# A nanobody against ribosomal protein uL18

The starting design is a 119-residue nanobody that lays its three binding loops, the CDRs, against large ribosomal subunit protein uL18 from Verrucomicrobiota. Every structure and outcome here is a prediction model's view of the interface, not a laboratory measurement.

Target: MKLSKKKELSQKRRWRIRKKVNGTGDRPRVCVRFTNKNIHAQCIDDEKSHTLLGIATTHSDYKDILPNVGGAEKFGSAFGSKIKGAGVSSIVFDRAGRKYHGCVKAFADALRKEGLQF

Starting nanobody: QVKLQESGGGLVQPGGSLRLSCASSVPNSSFHNRGWYRQAPGKQRELVAGIFSSGGTDYADSVKGRFTISRDDAKNTVFLQMNSLTTEDTAVYYCNAVLLYGYYLDKYWGQGTQVTVSS

This is the structural model for those sequences.
């Protein structure tokens, strides 16, 4: 069993993880991605397989926010406020298997400070 | 153009009940959620109850067990059944609807209906 089977098993693991972290319209899944230059965040309804809300530092509204701990806090506050403004109070936070520290923690803590429950 | 129209407000004694209605000019299924907010004099507008297209509901802690949100999708209407009213429930009640477009969102509001709880 070589490289192709290893890829298949890895895909099945990712699918199982996503099944366990499942968002709905009333309790959507929030995920965040930090790249070298940018931050992207989405609020996802997995039952309908579509994004309900999203923001990114590539957008002019957020272009000054850097992908570091301070930026993650600012970005999390902005996204948390947007989610609350859309009438959503409860979410499922998706760490995508990452440890709960650094930028991911700062982002999540900011969401909680905005009043989101998870 | 989305239009929301509330009805059912009025004067009621403490312990009484009222049922608010809010009709939409477009189908309920067009929105991510519908809801009721209220604003008492000198206070900020606060969420009272919400109903999502999924059927899920959400309530403010102060109204849980006393208020029930429901909808009639055939009539594009949401309702708020308000029981065991107290003077603390006196406010202008606004119905609300939210459309989500990923980066953008639209919120629509009715003109409001006064609910007064007084002996």
């Amino acid at each position: 069993m070589k490289l192709s089977k290893k890829k298949e098993l890895s895909q099945k693991r990712r699918w199982r993880i996503r099944k366990k972290v499942n968002g709905t319209g009333d309790r959507p899944r929030v995920c965040v991605r930090f790249t070298n230059k940018n931050i992207h965040a989405q609020c996802i309804d997995d039952e309908k397989s579509h994004t309900l809300l999203g923001i990114a530092t590539t957008h002019s509204d957020y272009k000054d926010i850097l992908p570091n701990v301070g930026g993650a806090e600012k970005f999390g506050s902005a996204f948390g406020s947007k989610i609350k403004g859309a009438g959503v109070s409860s979410i499922v936070f998706d760490r995508a298997g990452r440890k709960y520290h650094g930028c991911v923690k700062a982002f999540a803590d900011a969401l909680r400070k905005e009043g989101l429950q998870f | 153009q989305v239009k929301l129209q509330e009805s059912g407000g009025g004067l009621v004694q403490p312990g009484g009940s009222l049922r608010l209605s809010c009709a939409s000019s477009v189908p309920n299924s067009s929105f991510h959620n519908r809801g009721w907010y209220r604003q008492a004099p000198g206070k900020q507008r606060e969420l009272v109850a919400g109903i999502f297209s999924s059927g899920g509901t959400d309530y403010a802690d102060s109204v849980k067990g006393r208020f029930t949100i429901s909808r009639d999708d055939a009539k594009n209407t949401v309702f708020l059944q308000m029981n065991s009213l107290t003077t603390e429930d006196t406010a202008v009640y606004y119905c609300n609807a939210v459309l989500l477009y990923g980066y953008y969102l639209d919120k629509y509001w009715g003109q409001g209906t006064q609910v007064t709880v007084s002996s």

Residues are numbered sequentially along each chain, not by an antibody scheme. CDR3 runs along the target's strand from Leu52 to Ile55 and reaches the helix carrying Lys82 and Ala86. CDR1 and CDR2 meet target loops around Gly25, Asp26, Lys48 and Ser89. Each design mutates the best nanobody so far, called the reference.

## CDR3 and CDR2 across the target's strand and loops

With Tyr101Thr, the predicted complex seems far more loosely bound. The binder's Tyr101 only grazes the target's Leu52, yet the threonine version cannot be placed reliably. So light a contact does not explain the loss.

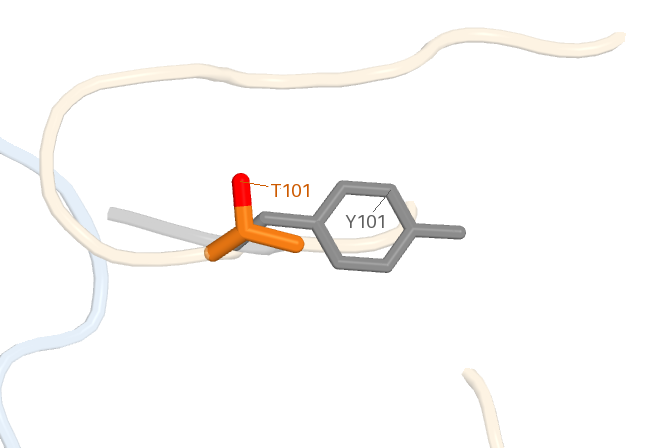
Tyr101Thr, with no target residue near enough to draw; close-ups show old side chains in gray, new ones in orange and target residues in blue. Each close-up shows one of several predicted models, with close polar atoms joined by dashes; the text follows the consensus of the predictions, so the two can differ.

After Asp58Asn, the binder is expected to lose much of its affinity. Asp58 in CDR2 hydrogen-bonds to the target's Ser89, and the mutant has no dependable pose. Asparagine keeps the shape and can still hydrogen-bond, so the cause is unclear.

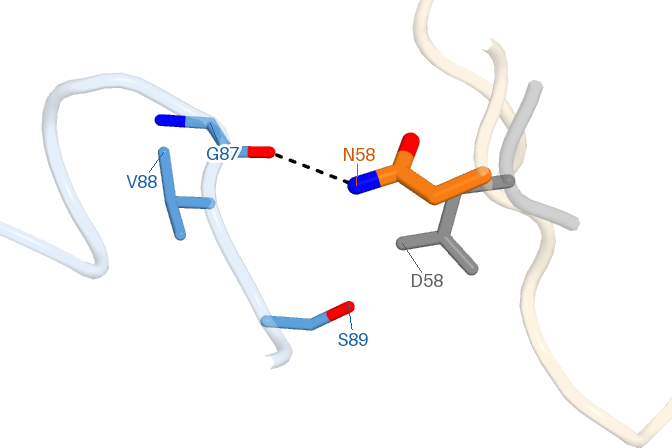
Asp58Asn beside the target's Gly87, Val88 and Ser89.

The model estimates that Ser54Lys/Val98Asp sharply diminishes binding. The binder's Ser54 hydrogen-bonds to the target's Asp26, while its Val98 rests against the target's Ala86. The mutant finds no settled position. A charge beside alanine's methyl group could be costly, but the lysine may be equally responsible.

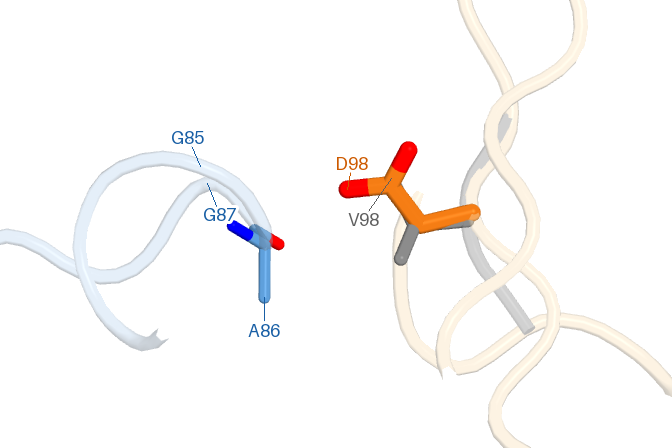
Val98Asp laid onto the reference pose, near the target's Gly85, Ala86 and Gly87.

The Gly56Tyr/Tyr104Trp variant loses a great deal of predicted affinity. The binder's Gly56 brushes the target's Asp26, and its Tyr104 skims the target's Leu53, His59 and Lys82. Both mutations add bulk, which may be hard to accommodate, though the uncertain pose cannot show where.

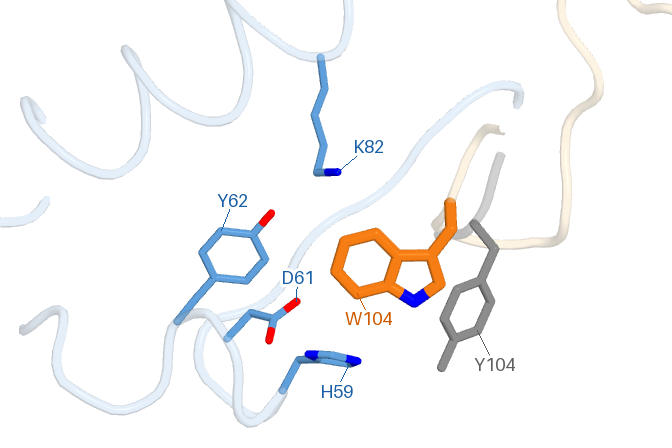
Tyr104Trp with the target's His59, Asp61, Tyr62 and Lys82.

Set against the reference, Leu100Gly is predicted to bind far more weakly. The binder's Leu100 nestles against the target's Leu52 and Leu53. Glycine removes that hydrophobic side chain and makes the backbone more flexible, and either effect could explain why no clear pose remains.

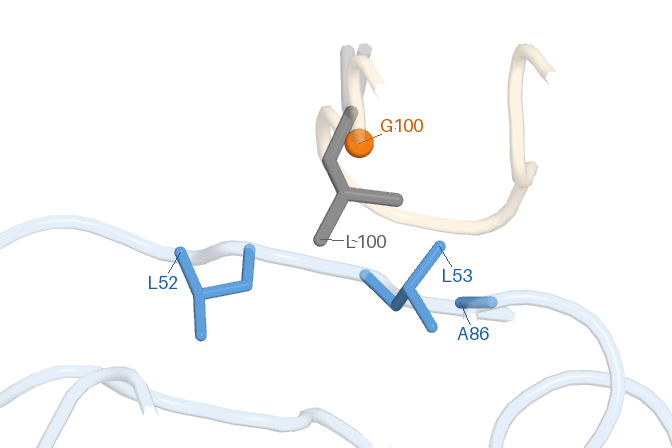
Leu100Gly laid onto the reference pose, near the target's Leu52, Leu53 and Ala86.

With Ser54Asn/Gly102Ala, the modelled complex seems much looser. Besides altering the binder's contact with the target's Asp26, this changes Gly102, whose backbone hydrogen-bonds to that of the target's Leu52 and Gly54. A methyl group might crowd such close pairing, but the pose is unreliable and the two effects cannot be separated.

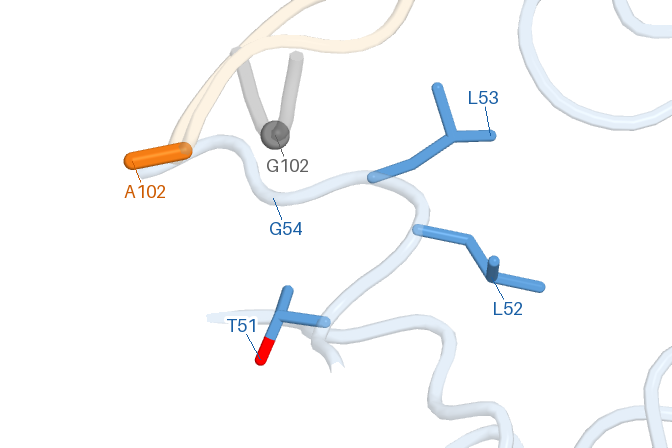
Gly102Ala beside the target's Thr51, Leu52, Leu53 and Gly54.

After Ser53Asp/Tyr104Asp, the binder shows a large predicted loss in affinity. Its Ser53 hydrogen-bonds to the target's Lys48, and its Tyr104 makes only glancing contacts. Aspartate might seem a natural partner for lysine, but no credible arrangement emerges to show a salt bridge. The starting design remains the reference.

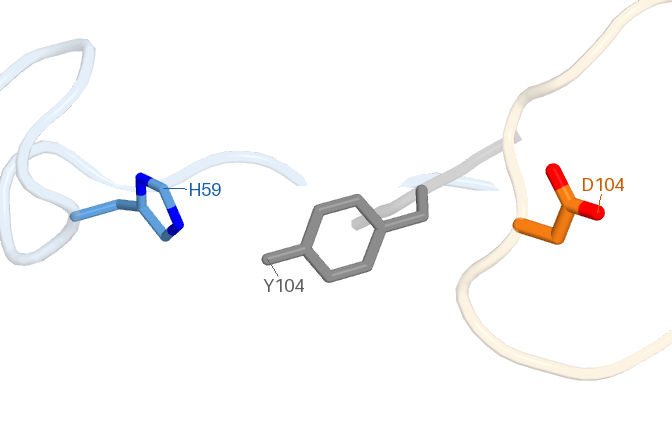
Tyr104Asp laid onto the reference pose, near the target's His59.

The model estimates that Leu99Arg boosts binding. Neither side chain at this CDR3 position makes steady contact with the target, so the contacts do not explain the gain. An effect on loop shape is one possibility. This design becomes the reference.

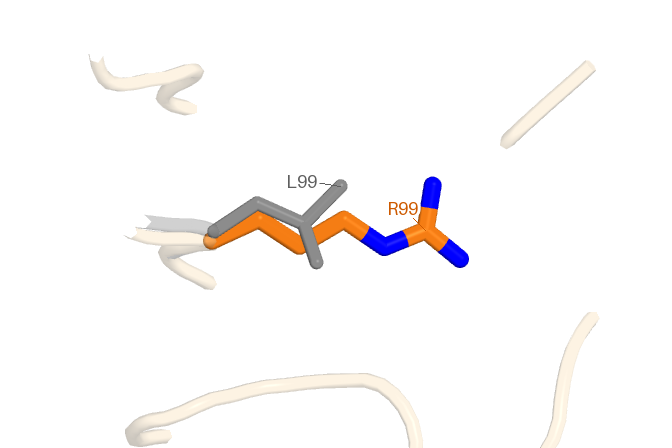
Leu99Arg, with no target residue close enough to draw.

The Ser54Asn variant is predicted to lose much of its affinity. In the new reference, the binder's Ser54 only brushes the target's Asp26. Asparagine could in principle reach further and donate a hydrogen bond, but here it leaves the binder without a convincing pose.

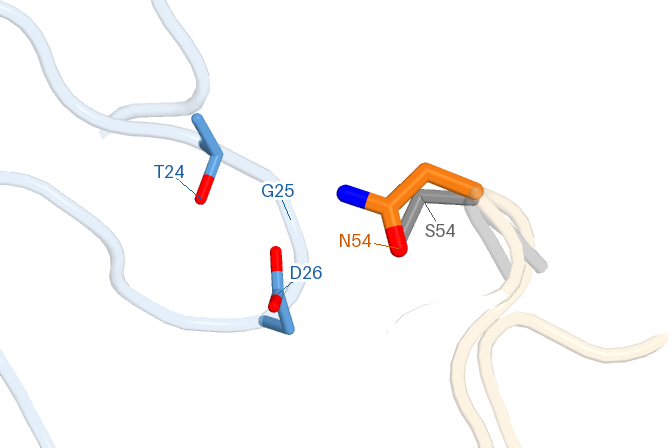
Ser54Asn laid onto the reference pose, near the target's Thr24, Gly25 and Asp26.

Compared with the reference, Leu105Val is about the same in computed binding. The binder's Leu105 lies against the target's Leu53 and Ala86, whereas the shorter valine just grazes these and Lys82. A snug fit here seems dispensable, but with no gain the reference keeps leucine.

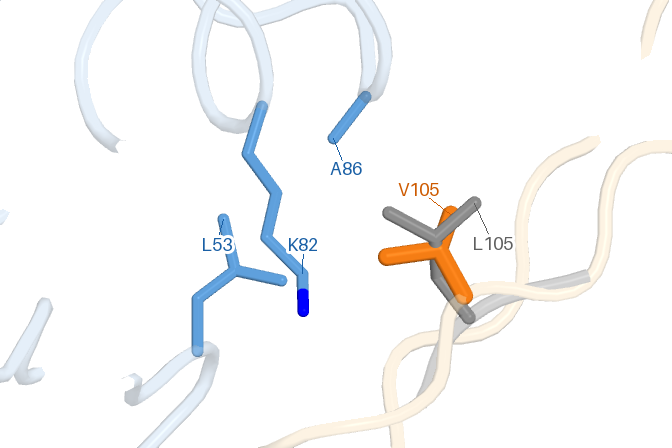
Leu105Val with the target's Leu53, Lys82 and Ala86.

With Ser54Thr/Tyr103Phe, the predicted complex seems far less tightly bound. The binder's Ser54 has little contact to lose, but its Tyr103 sits against the target's Ile55, His59 and Tyr62. It also hydrogen-bonds to His59 and Asp61, and through its backbone to Lys82. The mutant's placement is uncertain. Losing the tyrosine hydroxyl is a plausible cause, although a lone mutation at position 54 has already proved just as disruptive.

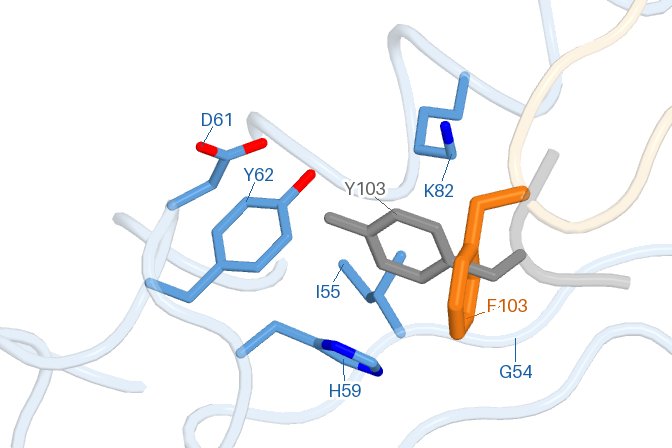
Tyr103Phe among the target's Gly54, Ile55, His59, Asp61, Tyr62 and Lys82.

## CDR1 and CDR2 at the Asp26 and Gly87 loops

After Asn33Arg/Ser54Asn, the binder is expected to gain affinity over the reference. In CDR1, Asn33 hydrogen-bonds to the backbone of the target's Ala86, while the longer Arg33 bonds to the backbone of Gly87 and lies against it. The binder's Asn54 now both contacts and hydrogen-bonds to the target's Asp26. Nearby, the binder's His32 settles against the target's Gly25, and its Phe52 against Gly87 and Val88.

Because Ser54Asn alone fares badly on the same reference, Arg33 makes the difference, perhaps by seating the loops so that asparagine fits. Arg33 is not tested alone. Both mutations are carried forward.

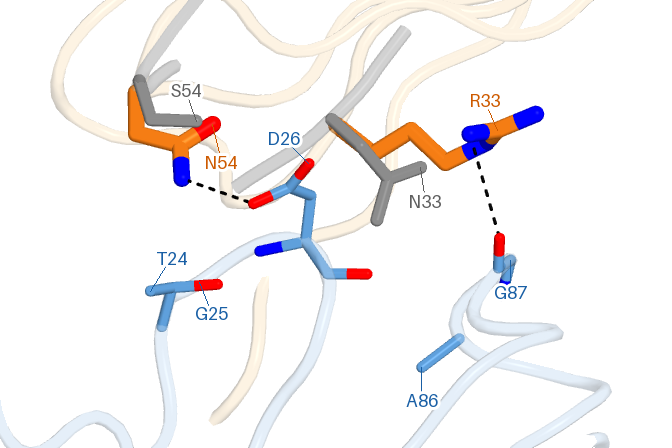
Asn33Arg/Ser54Asn with the target's Thr24, Gly25, Asp26, Ala86 and Gly87.

## The CDR3 flanks and neighbouring CDR2 positions

The model estimates that Gly56Pro/Leu100Ile diminishes binding. The binder's Pro56 presses on the target's Asp26 more than glycine does, but Ile100 keeps Leu53 while losing Leu52. CDR3 picks up contacts with the target's Gly54, His59 and Gly85. However, the Arg33 hydrogen bond to Gly87, the Tyr103 bond to His59 and the close fit of Asn54 against Asp26 all disappear. The trade appears unfavorable, whichever mutation drives it.

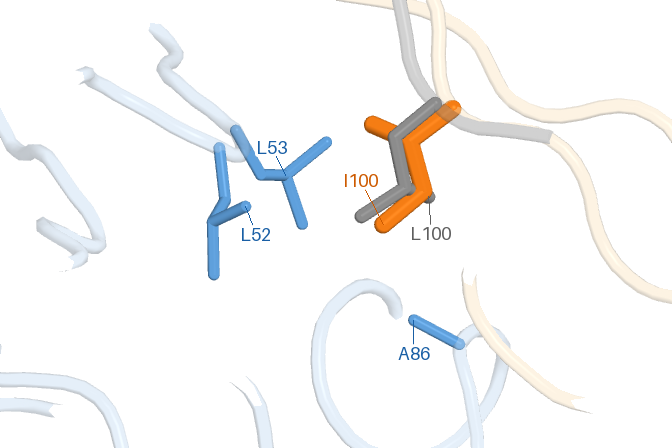
Leu100Ile with the target's Leu52, Leu53 and Ala86.

The Tyr104Asp variant loses predicted affinity. Both residues touch the target only lightly, but the binder's neighbouring Tyr103 loses its hydrogen bonds to the target's His59 and Asp61. New CDR3 contacts with the target's Gly54 and Gly85 evidently do not compensate. Tyr104 may therefore matter by positioning its neighbour.

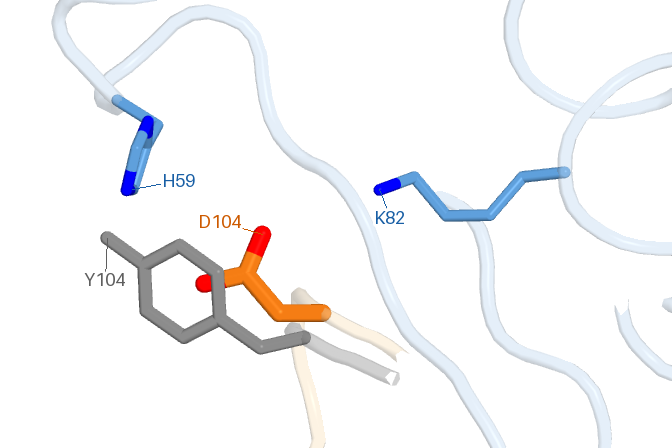
Tyr104Asp near the target's His59 and Lys82.

Set against the reference, Phe52His/Leu105Met is far inferior in predicted binding. The binder's Phe52 spans the target's Asp26, Gly87 and Val88, and its Leu105 rests on Ala86. The mutant has no trustworthy pose. Since position 105 tolerates valine, the smaller, more polar histidine is a reasonable suspect, but the longer methionine cannot be excluded.

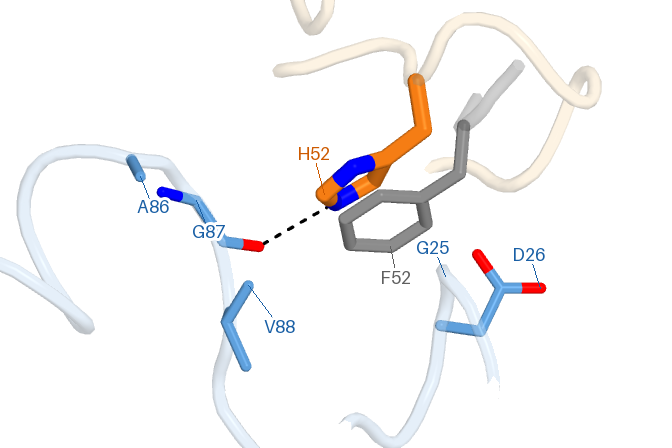
Phe52His with the target's Gly25, Asp26, Ala86, Gly87 and Val88.

## CDR1 and CDR2 around Gly25 and Val88

With His32Tyr/Asp58Asn, the modelled complex seems more tightly bound. The binder's Tyr32 retains histidine's contacts with the target's Gly25 and Leu52, reaches Val88 and hydrogen-bonds to the Gly25 backbone. The binder's Asp58 by now only skims the target's Gly87, whereas Asn58 hydrogen-bonds to that residue's backbone and to Ser89. The binder's Phe52 gives up its Gly87 contact.

Asp58Asn alone fares badly in the starting design, so its effect seems to depend on its surroundings. Neither mutation can take sole credit here, and both are kept.

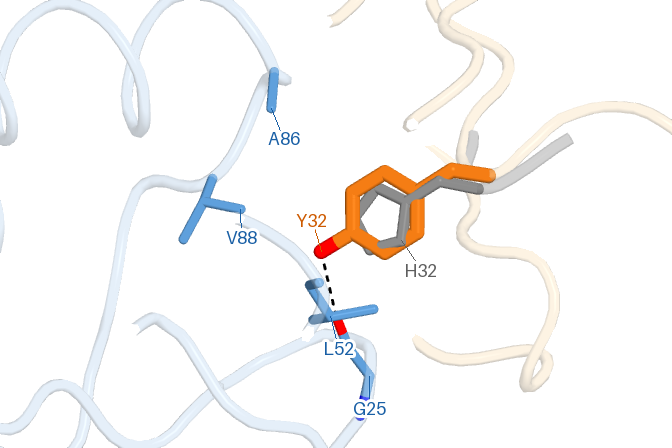
His32Tyr with the target's Gly25, Leu52, Ala86 and Val88.

## The whole interface

The best design overall is His32Tyr/Asn33Arg/Ser54Asn/Asp58Asn/Leu99Arg. Its interface is confidently modelled, and it is predicted to bind far better than the start.

Final nanobody: QVKLQESGGGLVQPGGSLRLSCASSVPNSSFYRRGWYRQAPGKQRELVAGIFSNGGTNYADSVKGRFTISRDDAKNTVFLQMNSLTTEDTAVYYCNAVRLYGYYLDKYWGQGTQVTVSS

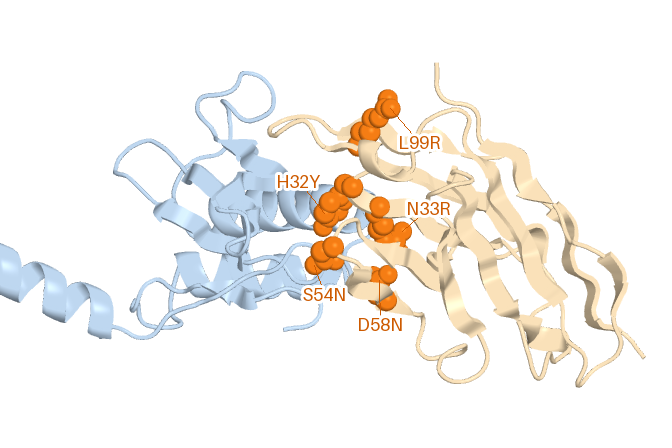
The final complex, with the target pale blue, the binder pale orange and side chains that differ from the start as orange spheres.

Along the target's strand, the predictions favor an intact CDR3: leucine at 100 against Leu52 and Leu53, glycine at 102 for close backbone pairing, and tyrosine at 103 bonding to His59 and Asp61. Small or medium hydrophobic residues at 98 and 105 cover the target's Ala86. Of these positions, only 100 and 105 are tested alone. Tyr101, Tyr104 and Arg99 are preferred despite little or no direct contact.

At the target's loops, the predictions favor aromatic rings at binder positions 32 and 52 against Val88. They also favor hydrogen-bonding side chains, with Tyr32 reaching Gly25, Arg33 reaching Gly87, Asn54 reaching Asp26, and Asn58 reaching Gly87 and Ser89.

They argue against stripping the side chain from position 100, threonine at 101 and aspartate at 104, and more tentatively against replacing Gly56 or Gly102. Above all, they discourage adding either asparagine in isolation, since each appears in an improved design only alongside a CDR1 mutation.